# Fitting an antibody Fv to a YwqK family antitoxin

The starting design is a 227-residue antibody Fv that rests both variable domains against the strands and loops of a bacterial YwqK family antitoxin. The structures and binding effects here may be plausible, but all are computed rather than measured.

Target sequence: MGAEEFGGDGVHVERHRDGSVRARGPVLDGKPEGYWEWFRLDGTKLRSGHFTDGEPVGEWATYDRQGRLYKTTQR

Starting design: VH: QITLKESGPTLVKPTQTLTLTCTVSGFSLTDDDVNWIRQPPGKALEWLGVILRDGVLFYNAAFMSRLTITKDNSKNQVVLTMNNMDPVDTATYYCARADTGIDIQGFDYWGQGTLVTVSS VL: DIQMTQSPSSLSASVGDRVTITCKASQDIDDYLAWYQQKPGKAPKLLIYDATNRFTGVPDRFSGSGYGTDFTFTISSLQPEDIATYFCQQGDFSSPTFGQGTKLEIK

Modelled complex:
């Protein structure tokens, strides 16, 4: 059985060139869907929020370099 | 010696589909993102979308219904397709790299651009 | 989308002058702002990222400052080769946007 038999949307992990996590979230039809998180090279969280049909929706959070919530943006 | 170069038609009629190809050299499409950005004559740059190193797509919402970005990693090519062109889409079209090895929130290498005129 | 408003839209200065260009974001973008130089018929070149950091190979006369919504780009001593249009760009997530540009001329 190939991987496609588990079908549907897995969490996609995008990595910086050094292998650290850059972003992760579900993908649908090649576009972001659902909850996404973005990370800096040092592993601190940069941003998080939701996508629907490839578009950012709802509240988006941006975090400072100490991992603290810096701001929110309504999309 | 990172380079990007846009190629395709310079004249398109209204309602036609534009197809542009960005050919890259000096980096791998499996390593870095490629963005499409346009500049209407005398106006601000407009970001159109990006294809990430792993193939995930982000589009500008204002253009998403008309855009398709694809790539072929082995050919070093990224392709922009934009449907239903209108004279207001006349612009210089650029492809540009975003380096995934650094935390810059910008575009470090750009192609020379190609002017696309949409007119009868 | 976050709107970027530059000021002035054009300016004329002499070699050796200090030149200042401002950019205002319609909402808080932290320090996620870049500055570009674009010469006629050429693509933009990245000068400043994260509001204050010079990109590789950029001369020291170019600098940036600001945080939140108000940003300043400065050329400390204008050189003849600095004739260009300068753009700001916000890098806040999802849809980058650009200022309308400032045309800089040497008198």
């Amino acid at each position: 059985m190939g991987a496609e038999e588990f079908g549907g949307d897995g969490v996609h992990v995008e990595r910086h060139r050094d292998g650290s996590v850059r972003a992760r979230g579900p993908v649908l039809d090649g576009k972001p869907e659902g909850y996404w998180e973005w990370f800096r090279l040092d592993g601190t969280k940069l941003r998080s929020g939701h996508f629907t049909d490839g578009e950012p929706v709802g509240e988006w959070a941006t975090y400072d370099r100490q991992g603290r919530l810096y701001k929110t943006t309504q999309r | 010696q990172i380079t990007l170069k846009e190629s395709g038609p310079t004249l398109v009629k209204p309602t036609q589909t534009l197809t542009l190809t960005c050919t890259v050299s000096g980096f791998s499409l499996t390593d870095d993102d490629v963005n499409w950005i346009r500049q209407p004559p005398g106006k601000a740059l407009e970001w159109l979308g990006v294809i990430l190193r792993d193939g995930v797509l982000f589009y500008n919402a204002a253009f998403m219904s008309r855009l398709t970005i694809t790539k072929d990693n082995s050919k070093n090519q990224v392709v922009l397709t934009m449907n239903n062109m209108d004279p207001v889409d006349t612009a210089t079209y650029y492809c540009a790299r975003a380096d995934t090895g650094i935390d810059i929130q910008g575009f470090d290498y750009w192609g020379q651009g190609t002017l696309v005129t949409v007119s009868s | 989308d976050i709107q970027m408003t530059q000021s002035p839209s054009s300016l004329s200065a002499s070699v050796g002058d200090r030149v200042t260009i401002t950019c205002k974001a319609s909402q808080d973008i932290d320090d996620y702002l870049a500055w570009y130089q674009q010469k006629p018929g050429k693509a933009p070149k990245l000068l400043i990222y994260d509001a204050t950091n010079r990109f590789t190979g950029v001369p020291d006369r170019f600098s940036g400052s600001g945080y939140g919504t108000d940003f300043t780009f400065t050329i400390s001593s204008l050189q003849p080769e600095d004739i260009a249009t300068y753009f700001c760009q916000q890098g806040d997530f999802s849809s980058p946007t650009f200022g309308q540009g400032t045309k800089l001329e040497i008198k």

Numbering is sequential along each chain, not by an antibody scheme. Binder residues carry VH or VL, and unprefixed residues belong to the target.

VH F58 lies against P32, W36, W38 and F51, while nearby VH L57 forms a backbone hydrogen bond with G30. Aspartates in VH pair with R17 and R22, and those in VL with R47, R65, K71 and R75. Each candidate is built on, and compared with, the best design so far: the baseline.

## 1. VL D92W

Think of VL D92W as a large downgrade to predicted binding. The CDR-L3 aspartate forms salt bridges with R47, K71 and R75. Tryptophan brings bulk and no charge to this basic cluster, a likely cause, though the candidate cannot be placed reliably on the target.

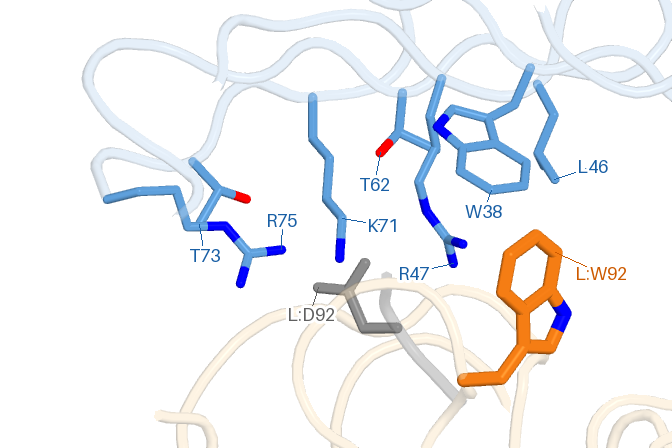
VL D92W is overlaid on the earlier pose near R47, K71 and R75, with the old side chain gray, the new one orange and target residues blue. Only one of the repeated predictions is pictured each time, with dashes for its possible hydrogen bonds; the description keeps to bonds found in a majority of the models.

## 2. VL F93Y + VL S94D

Assuming the binder acquires VL F93Y + VL S94D, the complex is predicted to be less stable. The phenylalanine rests on W38, R47 and W60, and the serine grazes P56. Both substitutions add polarity, but the resulting pose is uncertain and neither can be blamed alone.

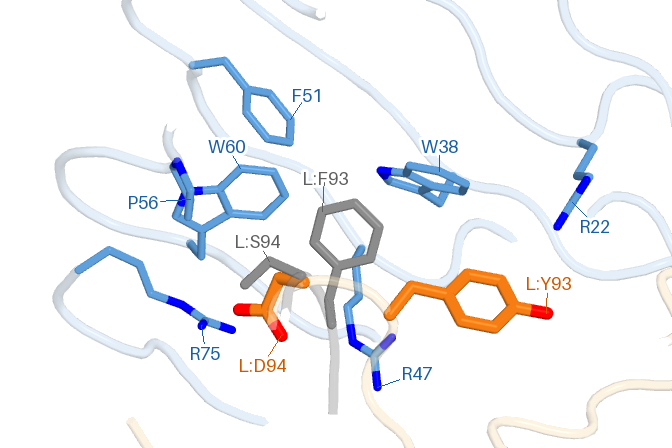
VL F93Y + VL S94D is overlaid on the earlier pose near W38, R47, P56 and W60.

## 3. VH G101D + VL S94D

When VH G101D + VL S94D is modeled, the complex is about as stable as before, so the baseline stays. Both original residues hardly reach the target. VH D101 now hydrogen-bonds to H16 and pairs with R17, while VL D94 pairs with R75. However, the pose shifts and CDR-H2 rearranges its contacts, perhaps offsetting the new salt bridges.

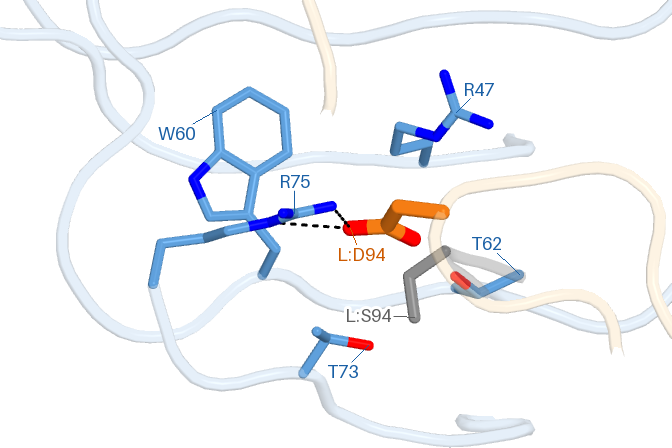
VL S94D appears near R47, W60 and R75, with the old binder overlaid on the new pose.

## 4. VH L57F

What VH L57F does to predicted binding is weaken it. The leucine holds G30 through its backbone, which phenylalanine could do too in principle. The ring may disturb that close approach, but there is no dependable pose to confirm it.

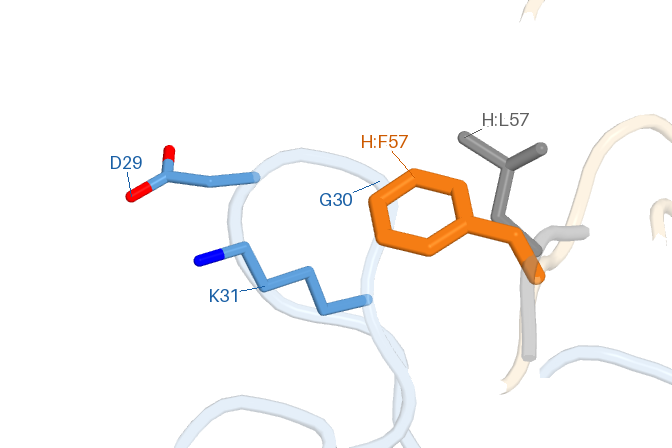
VH L57F is shown beside D29, G30 and K31.

## 5. VH F58W + VH D99S

The VH F58W + VH D99S candidate falls far below the baseline in predicted binding. It enlarges the ring lying on P32, W36, W38 and F51 and removes a salt bridge to R17. Crowding and lost charge are both plausible costs, although the new contacts are unresolved.

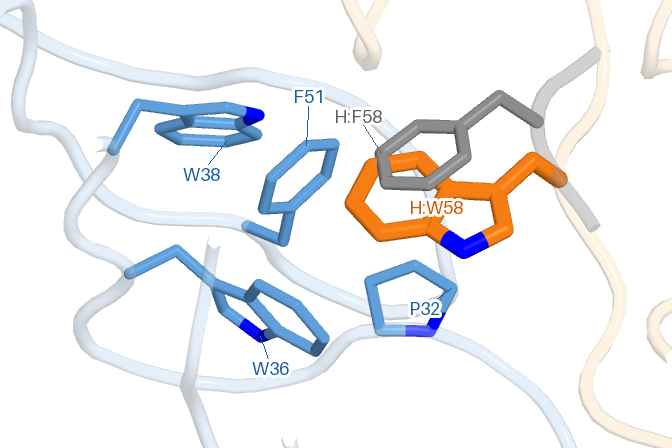
VH F58W is shown with P32, W36, W38 and F51.

## 6. VH D103G + VL F93Y

Think of VH D103G + VL F93Y as a predicted step down in binding. Glycine removes a side chain that touches R40 and L41 and hydrogen-bonds to the L41 backbone. Tyrosine again alters the ring beside W38, R47 and W60. No clear pose emerges, and the two effects cannot be separated.

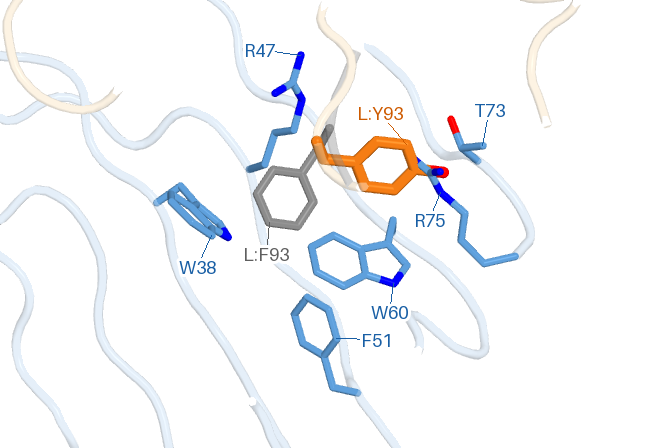
VL F93Y is overlaid on the earlier pose near W38, R47 and W60.

## 7. VH D54T + VL F93Q

With VH D54T + VL F93Q, the complex is expected to be far more stable. VH D54 holds a negative charge close to E14, whereas threonine fits against H12 and E14 and hydrogen-bonds to both. VL Q93 trades packing on W38, R47 and W60 for a hydrogen bond to R75.

Relief of charge repulsion is an appealing explanation, but either substitution may contribute. Both enter the baseline.

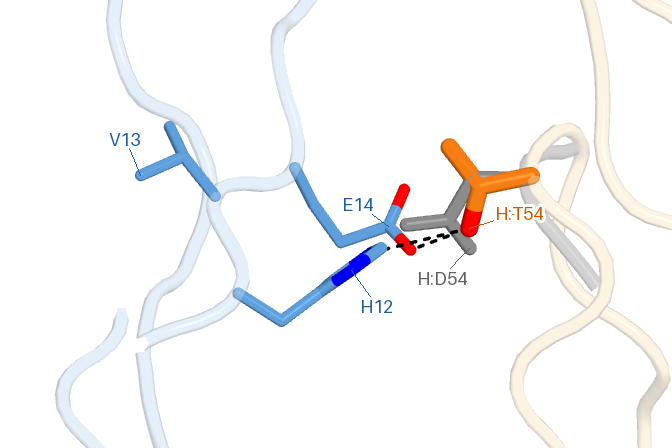
VH D54T is shown beside H12, V13 and E14.

## 8. VL Y32F

When VL Y32F is modeled, the complex is stabilized, and the substitution is kept. Tyrosine hydrogen-bonds to R40 and touches L46 and R65, while phenylalanine settles against L46 and T62. A hydroxyl must shed water to bond at an interface, so a plain ring may be the better bargain here.

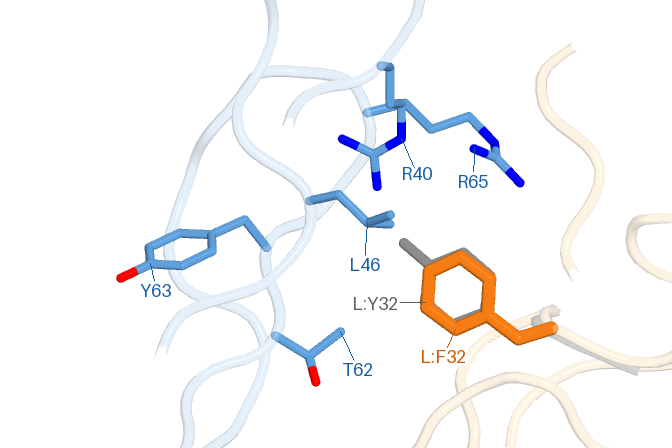
VL Y32F is shown with R40, L46, T62 and R65.

## 9. VH L57W

What VH L57W does to computed binding is weaken it sharply. The baseline has its backbone bond to G30 here, while the candidate yields no trustworthy pose. Together with the phenylalanine result, this suggests that the position tolerates aromatic bulk poorly.

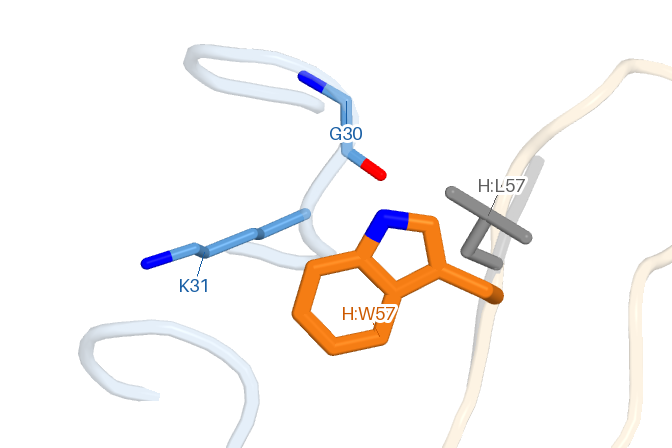
VH L57W is shown beside G30 and K31.

## 10. VH F58Y + VL D30G

Predicted binding for VH F58Y + VL D30G trails the baseline by a wide margin. VH Y58 has no lasting contact with the target, giving up P32, W36, W38 and F51. VL G30 only brushes Y70, where the aspartate packs. A hydroxyl may suit the hydrophobic patch poorly, though the glycine could also contribute.

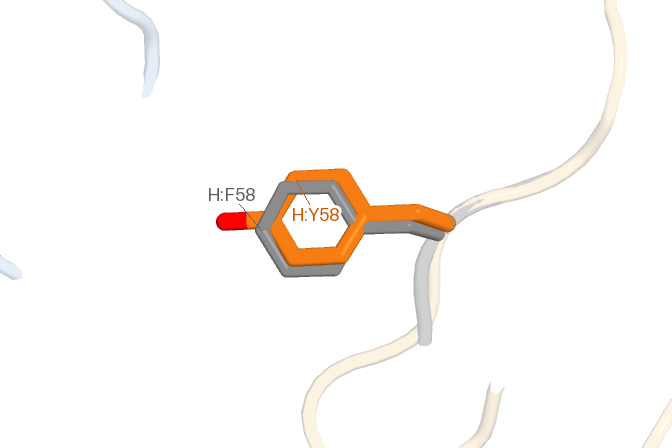
VH F58Y is shown with the old binder overlaid on the new pose and no target residue near enough to draw.

## 11. VL I29W + VL D50W

Think of VL I29W + VL D50W as a major downgrade to modeled binding. VL I29 scarcely meets K71, and its replacement leans on R47. VL W50 gives up a salt bridge to R65 without finding a steady partner, and VL D31 loses its own bridge to R65. The new packing probably cannot repay those losses.

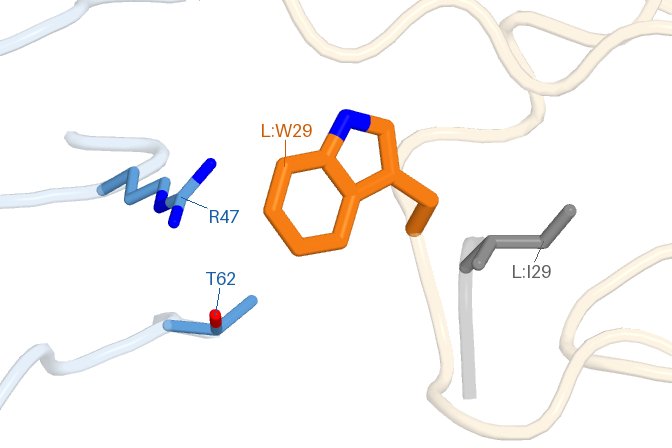
VL I29W appears near R47 and T62, with the old binder overlaid on the new pose.

## 12. VH A98T + VL D30Y

Assuming the binder takes on VH A98T + VL D30Y, the predicted complex is more stable, and both are carried forward. Where VL D30 touches only Y70, tyrosine spreads across D64, R65 and Y70 and hydrogen-bonds to the R65 backbone. VH T98 just reaches R22, where alanine has no steady contact. Elsewhere, VH Q105 gains a hydrogen bond to R47. The tyrosine makes the more visible change, but it is not tested alone.

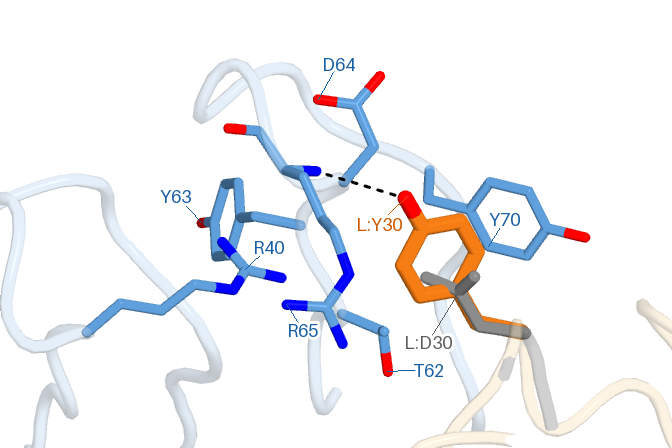
VL D30Y is shown with D64, R65 and Y70.

## 13. VH T54K + VH G101K

When VH T54K + VH G101K is modeled, the complex is destabilized. VH K54 loses the threonine's hold on H12 and stays against E14 without forming a salt bridge. VH K101 puts a positive charge beside R17, which glycine only skims. Lost hydrogen bonding and new repulsion could each matter.

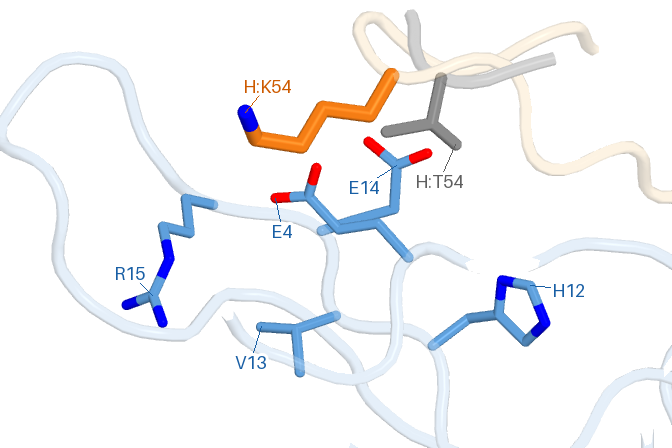
VH T54K is shown near H12, E14 and R15.

## 14. VL Q93Y

What VL Q93Y does to predicted binding is leave it roughly as is, and the baseline keeps glutamine. Tyrosine exchanges the hydrogen bond to R75 for packing across R47, W60 and R75. In this setting, the polar bond and the broader aromatic contact seem to be worth about the same.

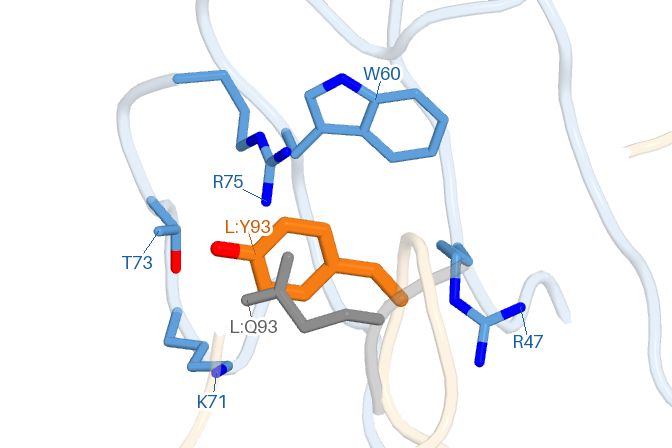
VL Q93Y is shown with R47, W60 and R75.

## 15. VH V56Q + VL S94W

The VH V56Q + VL S94W candidate greatly underperforms the baseline in computed binding. Glutamine leaves the valine's place on H12 and V27 for P32 and the G54 backbone. Tryptophan covers P56, W60 and R75, where serine makes only glancing contacts. Meanwhile, VH loses its bond to G30 and some packing on K31 and E55, suggesting that CDR-H2 is unseated.

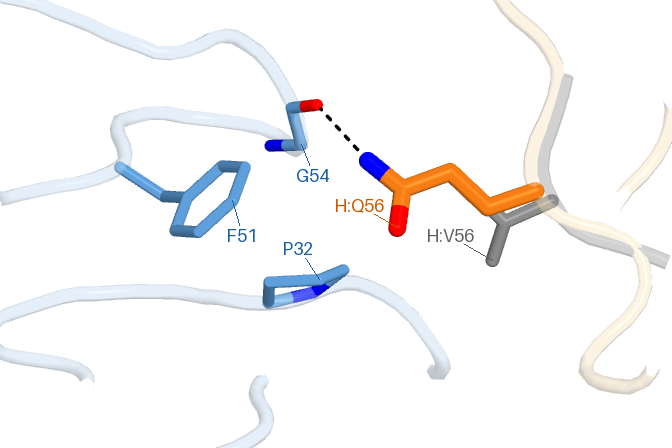
VH V56Q appears near P32, F51 and G54, with the old binder overlaid on the new pose.

## 16. VH V56M + VL Y30E

Think of VH V56M + VL Y30E as a steep drop in expected binding. Methionine keeps V27, leaves H12 and reaches K31, P32 and W36, while the neighboring backbone bond to G30 disappears. Glutamate retains Y70 but loses the tyrosine's contacts with D64 and R65. Both domains therefore give something up.

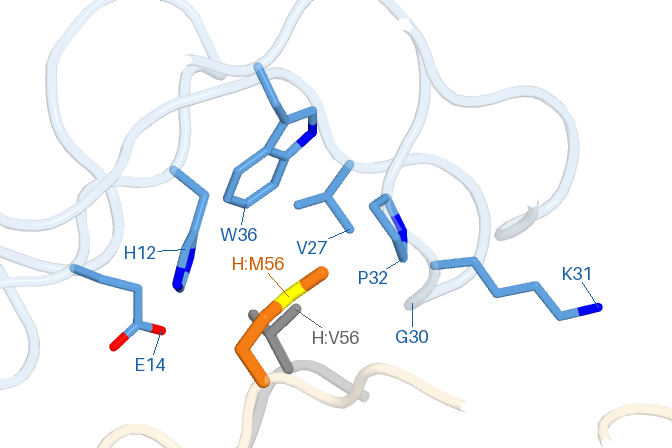
VH V56M is shown with H12, V27, K31, P32 and W36.

## 17. VH V56M

With VH V56M alone, the complex is predicted to be less stable. Methionine again touches more of the target than valine, but VH T54 loses its bond to H12, VH L57 its bond to G30, and VH Y59 its packing on K31. The longer side chain seems to displace its neighbors. The drop is smaller than in candidate 16, implying that VL Y30E adds a cost there.

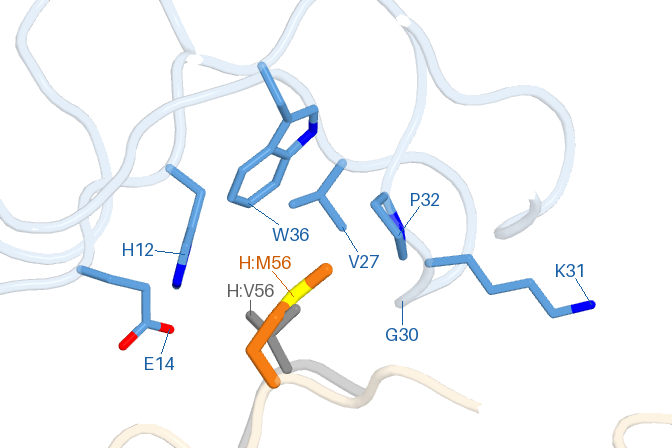
VH V56M is shown near H12, V27, G30 and K31.

## 18. VH R53Y + VH D103L

When VH R53Y + VH D103L is modeled, the complex loses stability. Arginine hydrogen-bonds to the backbones of R15 and H16, while tyrosine reaches only R15. Leucine gives up the aspartate's contacts with R40 and L41. Either loss of polar bonding could explain the result.

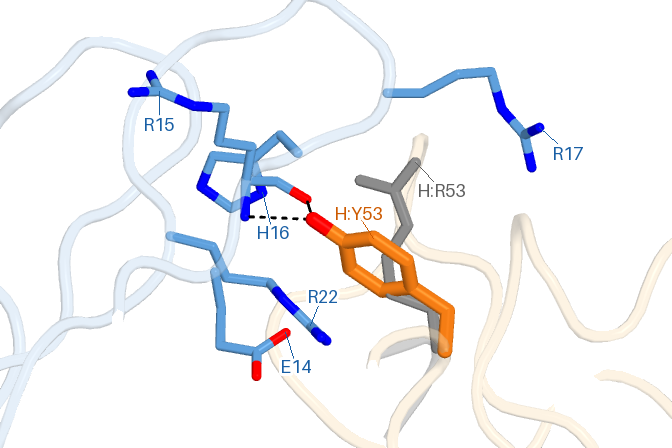
VH R53Y is shown with R15, H16 and R17.

## The best design and what the target wants

Candidate 12 is the best of the series, with predicted binding far above the starting design's. It carries VH D54T + VH A98T + VL D30Y + VL Y32F + VL F93Q.

Final design: VH: QITLKESGPTLVKPTQTLTLTCTVSGFSLTDDDVNWIRQPPGKALEWLGVILRTGVLFYNAAFMSRLTITKDNSKNQVVLTMNNMDPVDTATYYCARTDTGIDIQGFDYWGQGTLVTVSS VL: DIQMTQSPSSLSASVGDRVTITCKASQDIYDFLAWYQQKPGKAPKLLIYDATNRFTGVPDRFSGSGYGTDFTFTISSLQPEDIATYFCQQGDQSSPTFGQGTKLEIK

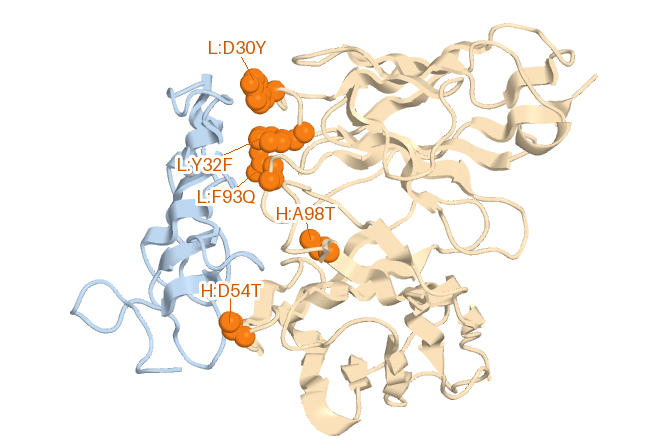
The final complex shows the target in pale blue and the binder in pale orange, with side chains that differ from the start as orange spheres.

In VH, the predictions favor a closely seated CDR-H2. That means phenylalanine at VH 58 on the hydrophobic patch, leucine at VH 57 with its backbone bonded to G30, and compact valine at VH 56. A small, neutral hydrogen-bonding residue appears to suit VH 54 beside E14, although threonine is only introduced as part of a pair. The best design also keeps VH R53 and VH D103 bonded to the target's backbone.

The target's basic residues generally call for acidic partners: VH D32 and VH D99 at R17, VH D33 at R22, VL D31 and VL D50 at R65, and VL D92 at K71. Rings are favored at VL 32, as phenylalanine against L46, and at VL 30, as tyrosine across D64, R65 and Y70. VL 93 accepts glutamine or tyrosine.

The predictions argue against aromatic bulk at VH 57, longer side chains at VH 56 and tryptophan in place of VL D92. Paired substitutions also suggest caution about altering VH F58 or placing like charges together. An added contact tends to pay off only when the surrounding interface stays in place.